Side-chain replacements in a minibinder against segregation and condensation protein B

The target is segregation and condensation protein B from the Mycoplasma mycoides group.

Target sequence: MNLQYSAIIEGLLFIYGDDGLSLLDIQSVLENLKPTEIKEIIIELNKKYLADQSTAFCIQTYKKNNYRLQTKPELHPYFAKLEQYNENKKLSHSTIEVLSIIAYKQPITKQSIEEIRNVDCSYQLHKLREKKLIKVIGKDLENNRSNLYAITDNFFKVFNIKGGIEELPVISEQDIKQAIQNNNEQKQAQQAVDLYGNVEDFNLDNQNN

Starting binder sequence: GNMMVLSLLVALAAALLKAARRNYESDEVDELQRRFNEALKEGDPDKLQYEVYDILAELFDFAERMAEEEARQ

Modelled complex:
């Protein structure tokens, strides 16, 4: 009873990371437990983390009855060393991929992003929230009650895009495929001209010196 | 499935390059625009995707540096 419930709660907090979960969210999974029983399990789990110095985690309670898994504060100077060492503040390719999905598919859950990508996106969501480029705007009420993500006003402010999401162009898969095919047809036509005579000079690439 | 992802990346890059060129006079942004245009002309989806990732990373870095400069006065 208690061991399986503890593992389920730990797993839920891991999956939802910095987003965290409310007491009601956890109870929706463990419907046979009272809120006080869930709180007691969380307290015991956190005592276990705090007593074991070989672990990196603790459970933060914030606002009323919201819980999230985070790293122990005393370890943060070590993590900060890696950030300084790399100096690279640039978003990774995978983080940019998640951002572009959210920009055009918002409001969207972590699960839906993962269905598009076929890989976990927990770290990327953390980075994007840390940079204040995305936010949670609600919960998906149909399944899982998972967080819904959206682009922040800060995203638009950074690039001075007024008017919000309506200013982002929509480009379909068909438009991309068509542009690629047209470009290939232009290449084939140019190659044929090159082979058979009158060559139109294709020299637009010499600007990168 | 990843012509959808590619189309989202390309759309985002085009929008952010347009915004950056409108709001900033910068050789760095002009070079990013040139790289974007070259990647589109090449017509290879994989190369386009990789190049657009790099362009977007550099655009966000550029925008953060500009925001920091404005805050410092």
């Amino acid at each position: 009873m208690n061991l399986q419930y503890s593992a389920i709660i730990e797993g839920l907090l891991f999956i939802y990371g910095d987003d965290g979960l409310s007491l009601l969210d956890i109870q929706s999974v463990l419907e046979n437990l009272k809120p006080t029983e869930i709180k007691e399990i969380i307290i015991e789990l956190n005592k276990k983390y705090l007593a074991d110095q070989s672990t990196a985690f603790c459970i933060q309670t914030y606002k009323k009855n919201n819980y999230r898994l985070q790293t122990k504060p005393e370890l943060h100077p070590y993590f900060a060393k890696l950030e300084q060492y790399n100096e690279n503040k640039k978003l990774s390719h995978s983080t940019i991929e998640v951002l572009s999905i959210i920009a055009y598919k918002q409001p969207i859950t972590k699960q839906s992003i993962e269905e598009i990508r076929n890989v976990d996106c927990s770290y990327q969501l953390h980075k994007l929230r840390e940079k204040k480029l995305i936010k949670v705007i609600g919960k998906d009420l149909e399944n899982n009650r998972s967080n819904l993500y959206a682009i922040t006003d800060n995203f638009f402010k950074v690039f001075n895009i007024k008017g919000g999401i309506e200013e982002l162009p929509v480009i379909s898969e068909q438009d991309i495929k068509q542009a690629i095919q047209n470009n290939n047809e232009q290449k084939q036509a140019q190659q044929a001209v090159d082979l058979y005579g009158n060559v139109e000079d294709f020299n637009l690439d010499n600007q990168n010196n | 499935g990843n012509m959808m992802v590619l189309s989202l990346l390309v759309a985002l890059a085009a929008a952010l390059l347009k915004a950056a060129r409108r709001n900033y006079e910068s050789d760095e942004v002009d070079e990013l625009q040139r790289r974007f245009n070259e990647a589109l002309k090449e017509g290879d989806p994989d190369k386009l995707q990789y190049e657009v990732y790099d362009i977007l990373a550099e655009l966000f870095d550029f925008a953060e540096r500009m925001a920091e400069e404005e805050a410092r006065q």

All structures and effects on binding described here come from computation, and none has been measured in an experiment.

1. If the starting binder is given L8T and V10W, both in helix 1, it is predicted to bind the target worse. L8 rests against target I101 and Y104, whereas T8 keeps Y104, loses I101 and hydrogen-bonds to target S100. W10 gives up the valine's contact with target I176 and finds no steady partner. Lost hydrophobic packing at either site could be responsible, and the starting design remains the incumbent.

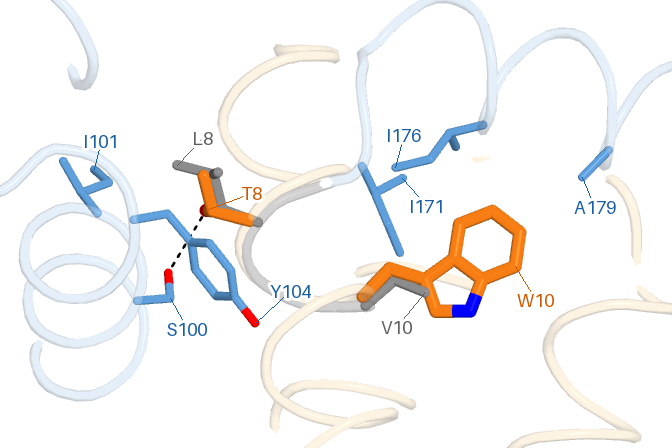
L8T and V10W near target S100, I101, Y104 and I176, with old side chains in gray, new ones in orange and target residues in blue. Throughout, dashed lines are the polar contacts of just the one model drawn; the text follows the consensus of the predictions, so the two can differ.

2. Swapped into the incumbent, L12I and E31H impair predicted binding. In helix 1, L12 touches target S100 and Y104 and makes a backbone hydrogen bond to the latter, while I12 retains only S100. Position 31, in helix 2, has no steady target contact in either form, so a poorer fit of the β-branched isoleucine is the likelier cause. Neither replacement is kept.

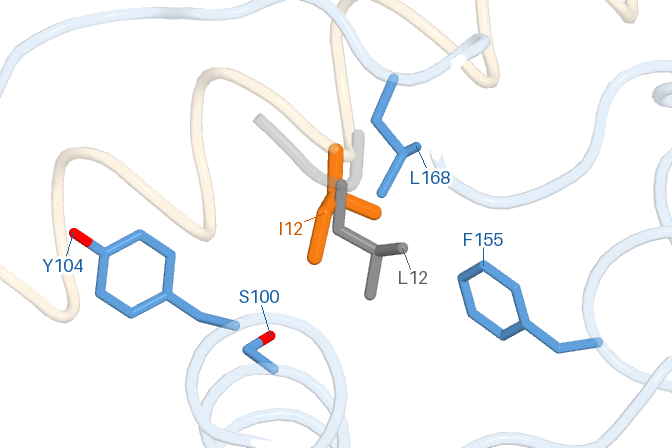
L12I beside target S100, Y104, F155 and L168.

3. After L12W, R22L and E68W, the binder is expected to bind more loosely. W12 reaches target L99, A103 and L168 but leaves Y104, and the binder shifts, separating its L8 from target I101. R22L removes a marginal contact with target N160, and position 68 stays out of contact. The bulky indole may be displacing helix 1, and the incumbent stands.

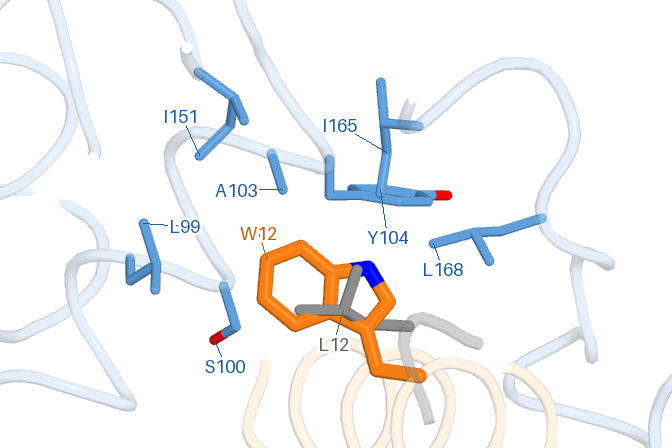
L12W among target L99, S100, A103, Y104 and L168.

4. Predicted binding after A11G and F60I improves. G11 loses the alanine's packing against target Y104 and I171 but forms a backbone hydrogen bond to Y104. In helix 3, I60 keeps target L91 and F159 while giving up L99, L133 and F155. Smaller side chains may let the helices settle more favorably, as a new contact between binder L9 and target I96 suggests, although neither replacement can be credited alone. Both are carried forward.

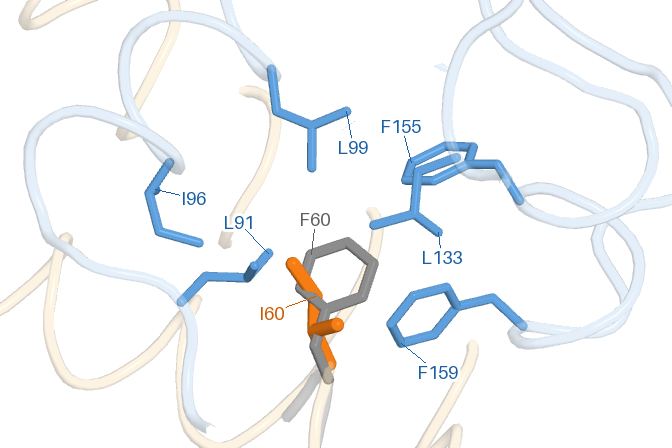
F60I among target L91, I96, L99, L133, F155 and F159.

5. Given A14I, the binder is predicted to bind better. The alanine in helix 1 has no steady partner, whereas isoleucine reaches target P169 and I171, and binder S7 also gains contact with I171. This lone replacement plausibly works by covering a nonpolar stretch of target loop that a methyl group cannot reach. It joins the incumbent.

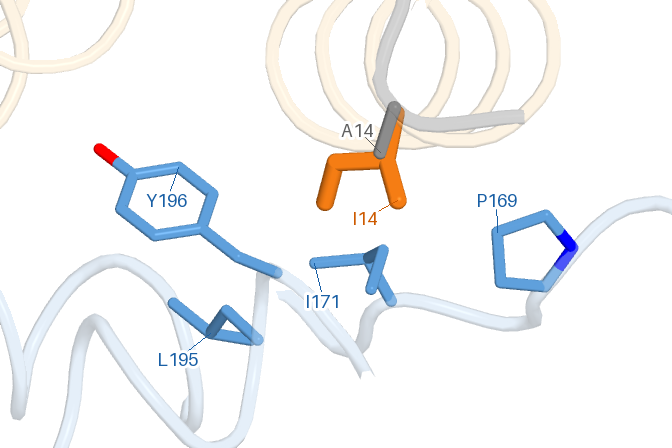
A14I beside target P169 and I171.

6. Introduced together, G43P, Y53L and A67H greatly boost predicted binding. In a binder loop, P43 lies against target N183 and N184, where glycine only grazed I180 and N183. In helix 3, L53 preserves the tyrosine's packing with target H93, I96 and E97 without its hydrogen bond to E97. H67 meets target K157 and V158, where alanine scarcely reached V158. Fuller contact at positions 43 and 67, and perhaps a stiffer loop, could explain the gain, but the contributions are not separated. All three are retained.

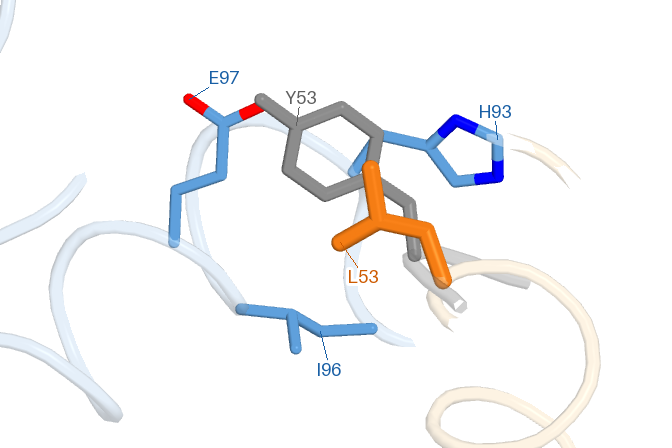
Y53L against target H93, I96 and E97.

7. After S7A, K18R and N37D, the binder is expected to bind as before. A7 cannot make the serine's hydrogen bond to the backbone of target I171 but still touches that residue, which suggests the bond is dispensable. Binder positions 18 and 37 have no steady target contact before or after. The incumbent is unchanged.

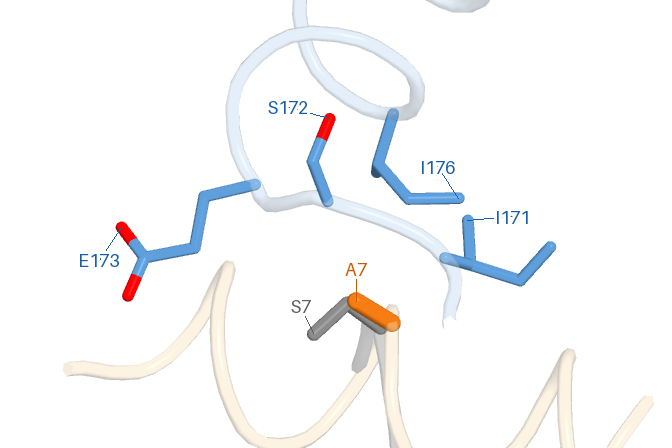
S7A near target I171, S172, E173 and I176.

8. Modelled binding after M4L, L8Y and L16Y deteriorates. L4 stays on target E173 but loses I116, and Y8 adds target K105 to the leucine's contacts. Y16 extends from target F159 to F155 and I161, hydrogen-bonding to the F155 backbone. However, the binder moves, and its G11 loses the hydrogen bond to target Y104. The added bulk may unseat helix 1, and the set is discarded.

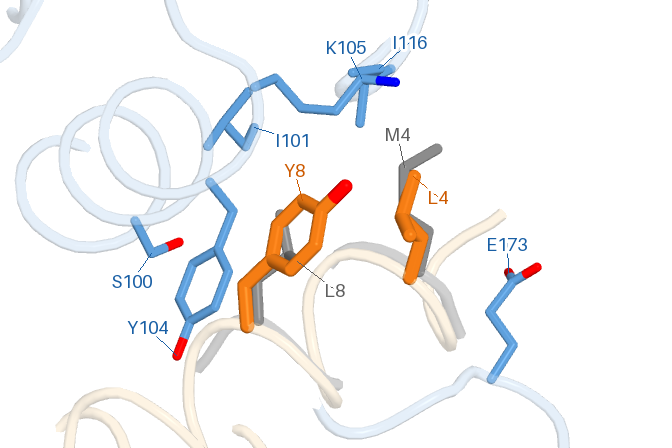
L8Y and M4L with target I101, Y104, K105, I116 and E173.

9. If the binder receives L17F, it is predicted to bind much as the incumbent does. L17, in helix 1, has no steady partner, while the phenylalanine reaches target F202. This aromatic contact lies near the end of the target chain, outside the main site, and appears to add little. The replacement is not adopted.

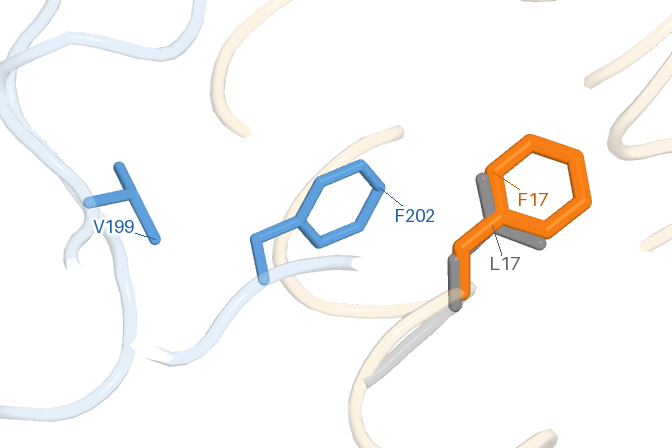
L17F near target V199 and F202.

10. Placed in the incumbent, L8F and L56W severely impair predicted binding. F8 adds target K105, and W56, in helix 3, reaches beyond target I96 to L99. Two hydrogen bonds disappear, those of binder G11 with target Y104 and binder Y24 with target N160. Large rings probably crowd sites that leucine already fills, although their separate effects are unknown. Both leucines stay.

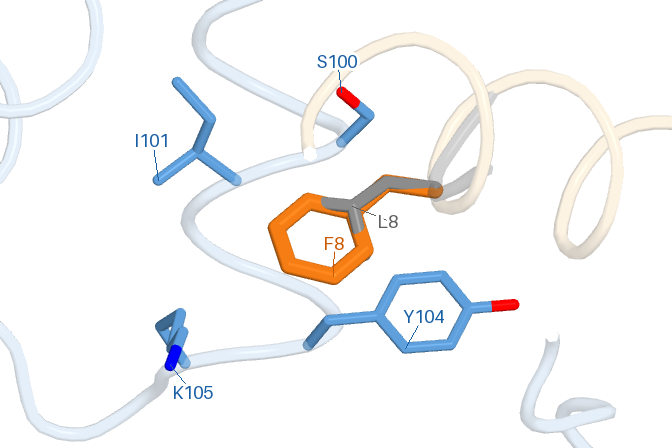
L8F against target S100, I101, Y104 and K105.

11. After L8F, L12Y and H67Q, the binder is expected to bind far more loosely. F8 again reaches target K105, Y12 exchanges target S100 for L99 and F155, and Q67 keeps target V158 but loses K157. As in both earlier designs with a ring at position 8, binder G11 loses its bond to target Y104, hinting at a shared steric problem. The other replacements may also contribute, and none is kept.

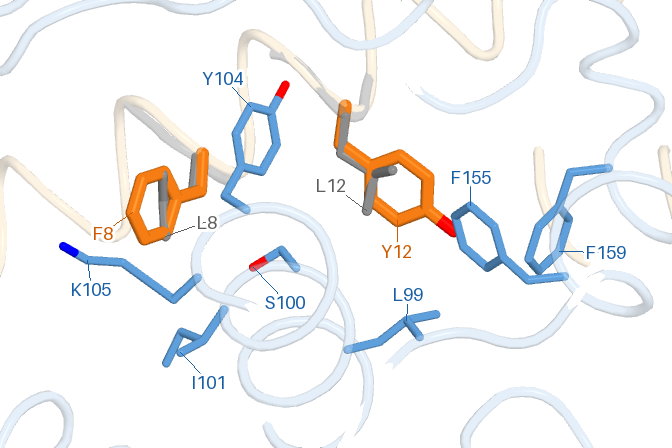
L8F and L12Y among target L99, S100, Y104, K105 and F155.

12. Computed binding after L12A deteriorates sharply. Alanine preserves the backbone hydrogen bond to target Y104 but no longer reaches S100. Binder L8 also parts from target S100, and binder L9 from target I96. Because this replacement is made alone, it shows the importance of L12 in the model, where it seems to brace the neighboring packing. The incumbent keeps its leucine.

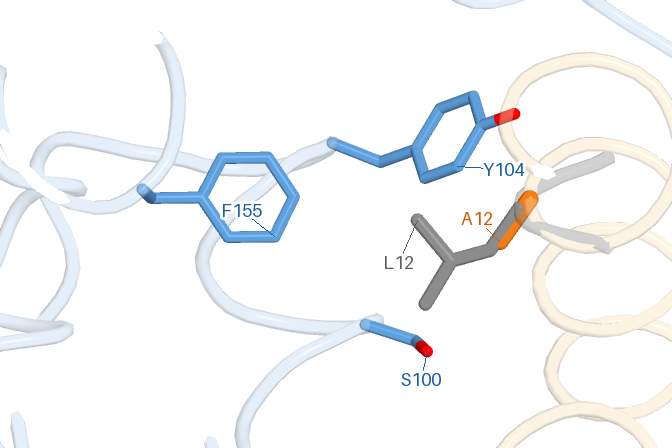
L12A beside target S100, Y104 and F155.

13. Given K41H, L48I and D54E, the binder is predicted to bind about as well as before. Position 41 bonds to target N183 through its backbone, which histidine does as readily as lysine. I48 firms up a faint contact with target I180, and E54 preserves the aspartate's hydrogen bond to target H93 while adding some packing. The interface chemistry is largely conserved, and the incumbent stands.

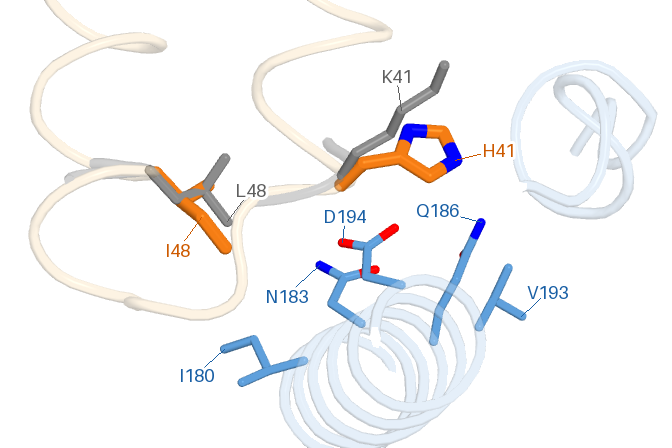
K41H and L48I near target I180, N183 and Q186.

14. Swapped into the incumbent, V5I, L16F and Y50R leave predicted binding essentially unaltered. I5 adds target I116 to its contact with E97, and F16 adds target F155 and I161 to F159. R50 only brushes target H93, against which the tyrosine rested. The gains and loss may cancel, or each may be small. None of the replacements is carried forward.

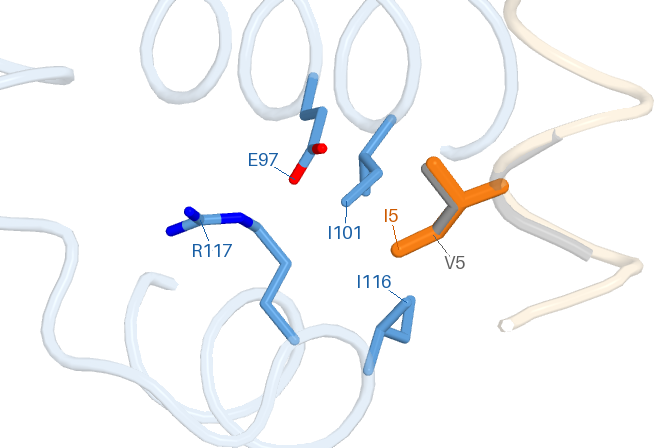
V5I near target E97, I101 and I116.

15. After Q49I, I60E and D61E, all in helix 3, the binder is expected to bind much as before. I49 loses the glutamine's hydrogen bond to target E97, E60 keeps target L91 and F159 but loses I96, and E61 stays against target K90. The contacts do not explain why a charge is tolerated beside nonpolar residues at position 60. The incumbent is retained.

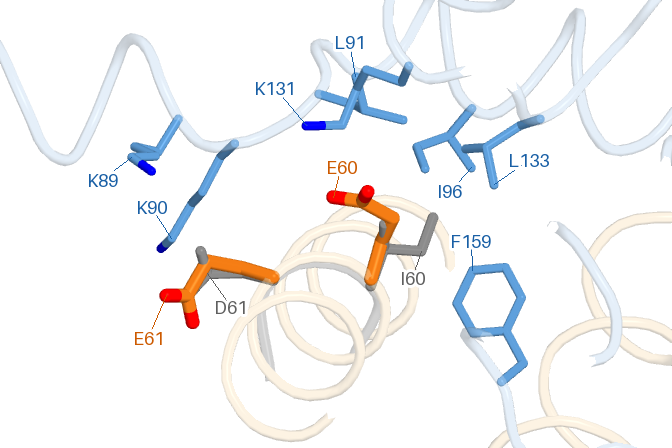
I60E and D61E among target K90, L91, I96, K131 and F159.

The best design overall is design 6, which carries A11G, A14I, G43P, Y53L, F60I and A67H. It is predicted to bind far better than the starting binder, and its interface is modelled with confidence.

Final binder sequence: GNMMVLSLLVGLAIALLKAARRNYESDEVDELQRRFNEALKEPDPDKLQYEVLDILAELIDFAERMHEEEARQ

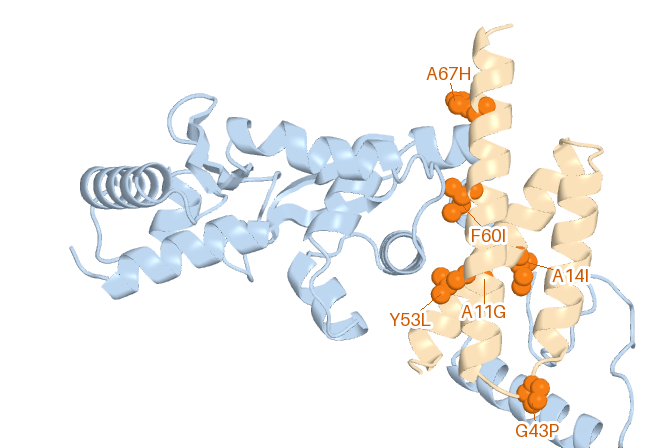
The whole final complex, with the target in pale blue, the binder in pale orange and side chains that differ from the start as orange spheres.

Against this target, the predictions favor medium-sized aliphatic side chains along binder helix 1. The clearest cases are L12 against target S100 and I14 against the target loop at P169, each supported by a single replacement. Leucine is also preferred at binder position 8, beside target I101 and Y104, although that evidence comes from combined replacements. With the same caution, the predictions favor binder G11 next to target Y104, a loop proline at 43 by target N183 and N184, and, in helix 3, L53 and L56 on target I96 and H67 on target K157 and V158. Binder position 60 does not appear to need an aromatic ring.

The changes to avoid are shortening, β-branching or enlarging L12, and probably placing threonine or a ring at position 8, or tryptophan at 10 or 56. The side-chain hydrogen bonds of binder S7 and Q49 seem dispensable, and extra contacts bring no predicted benefit in the designs that disturb the seating of helix 1 against target Y104.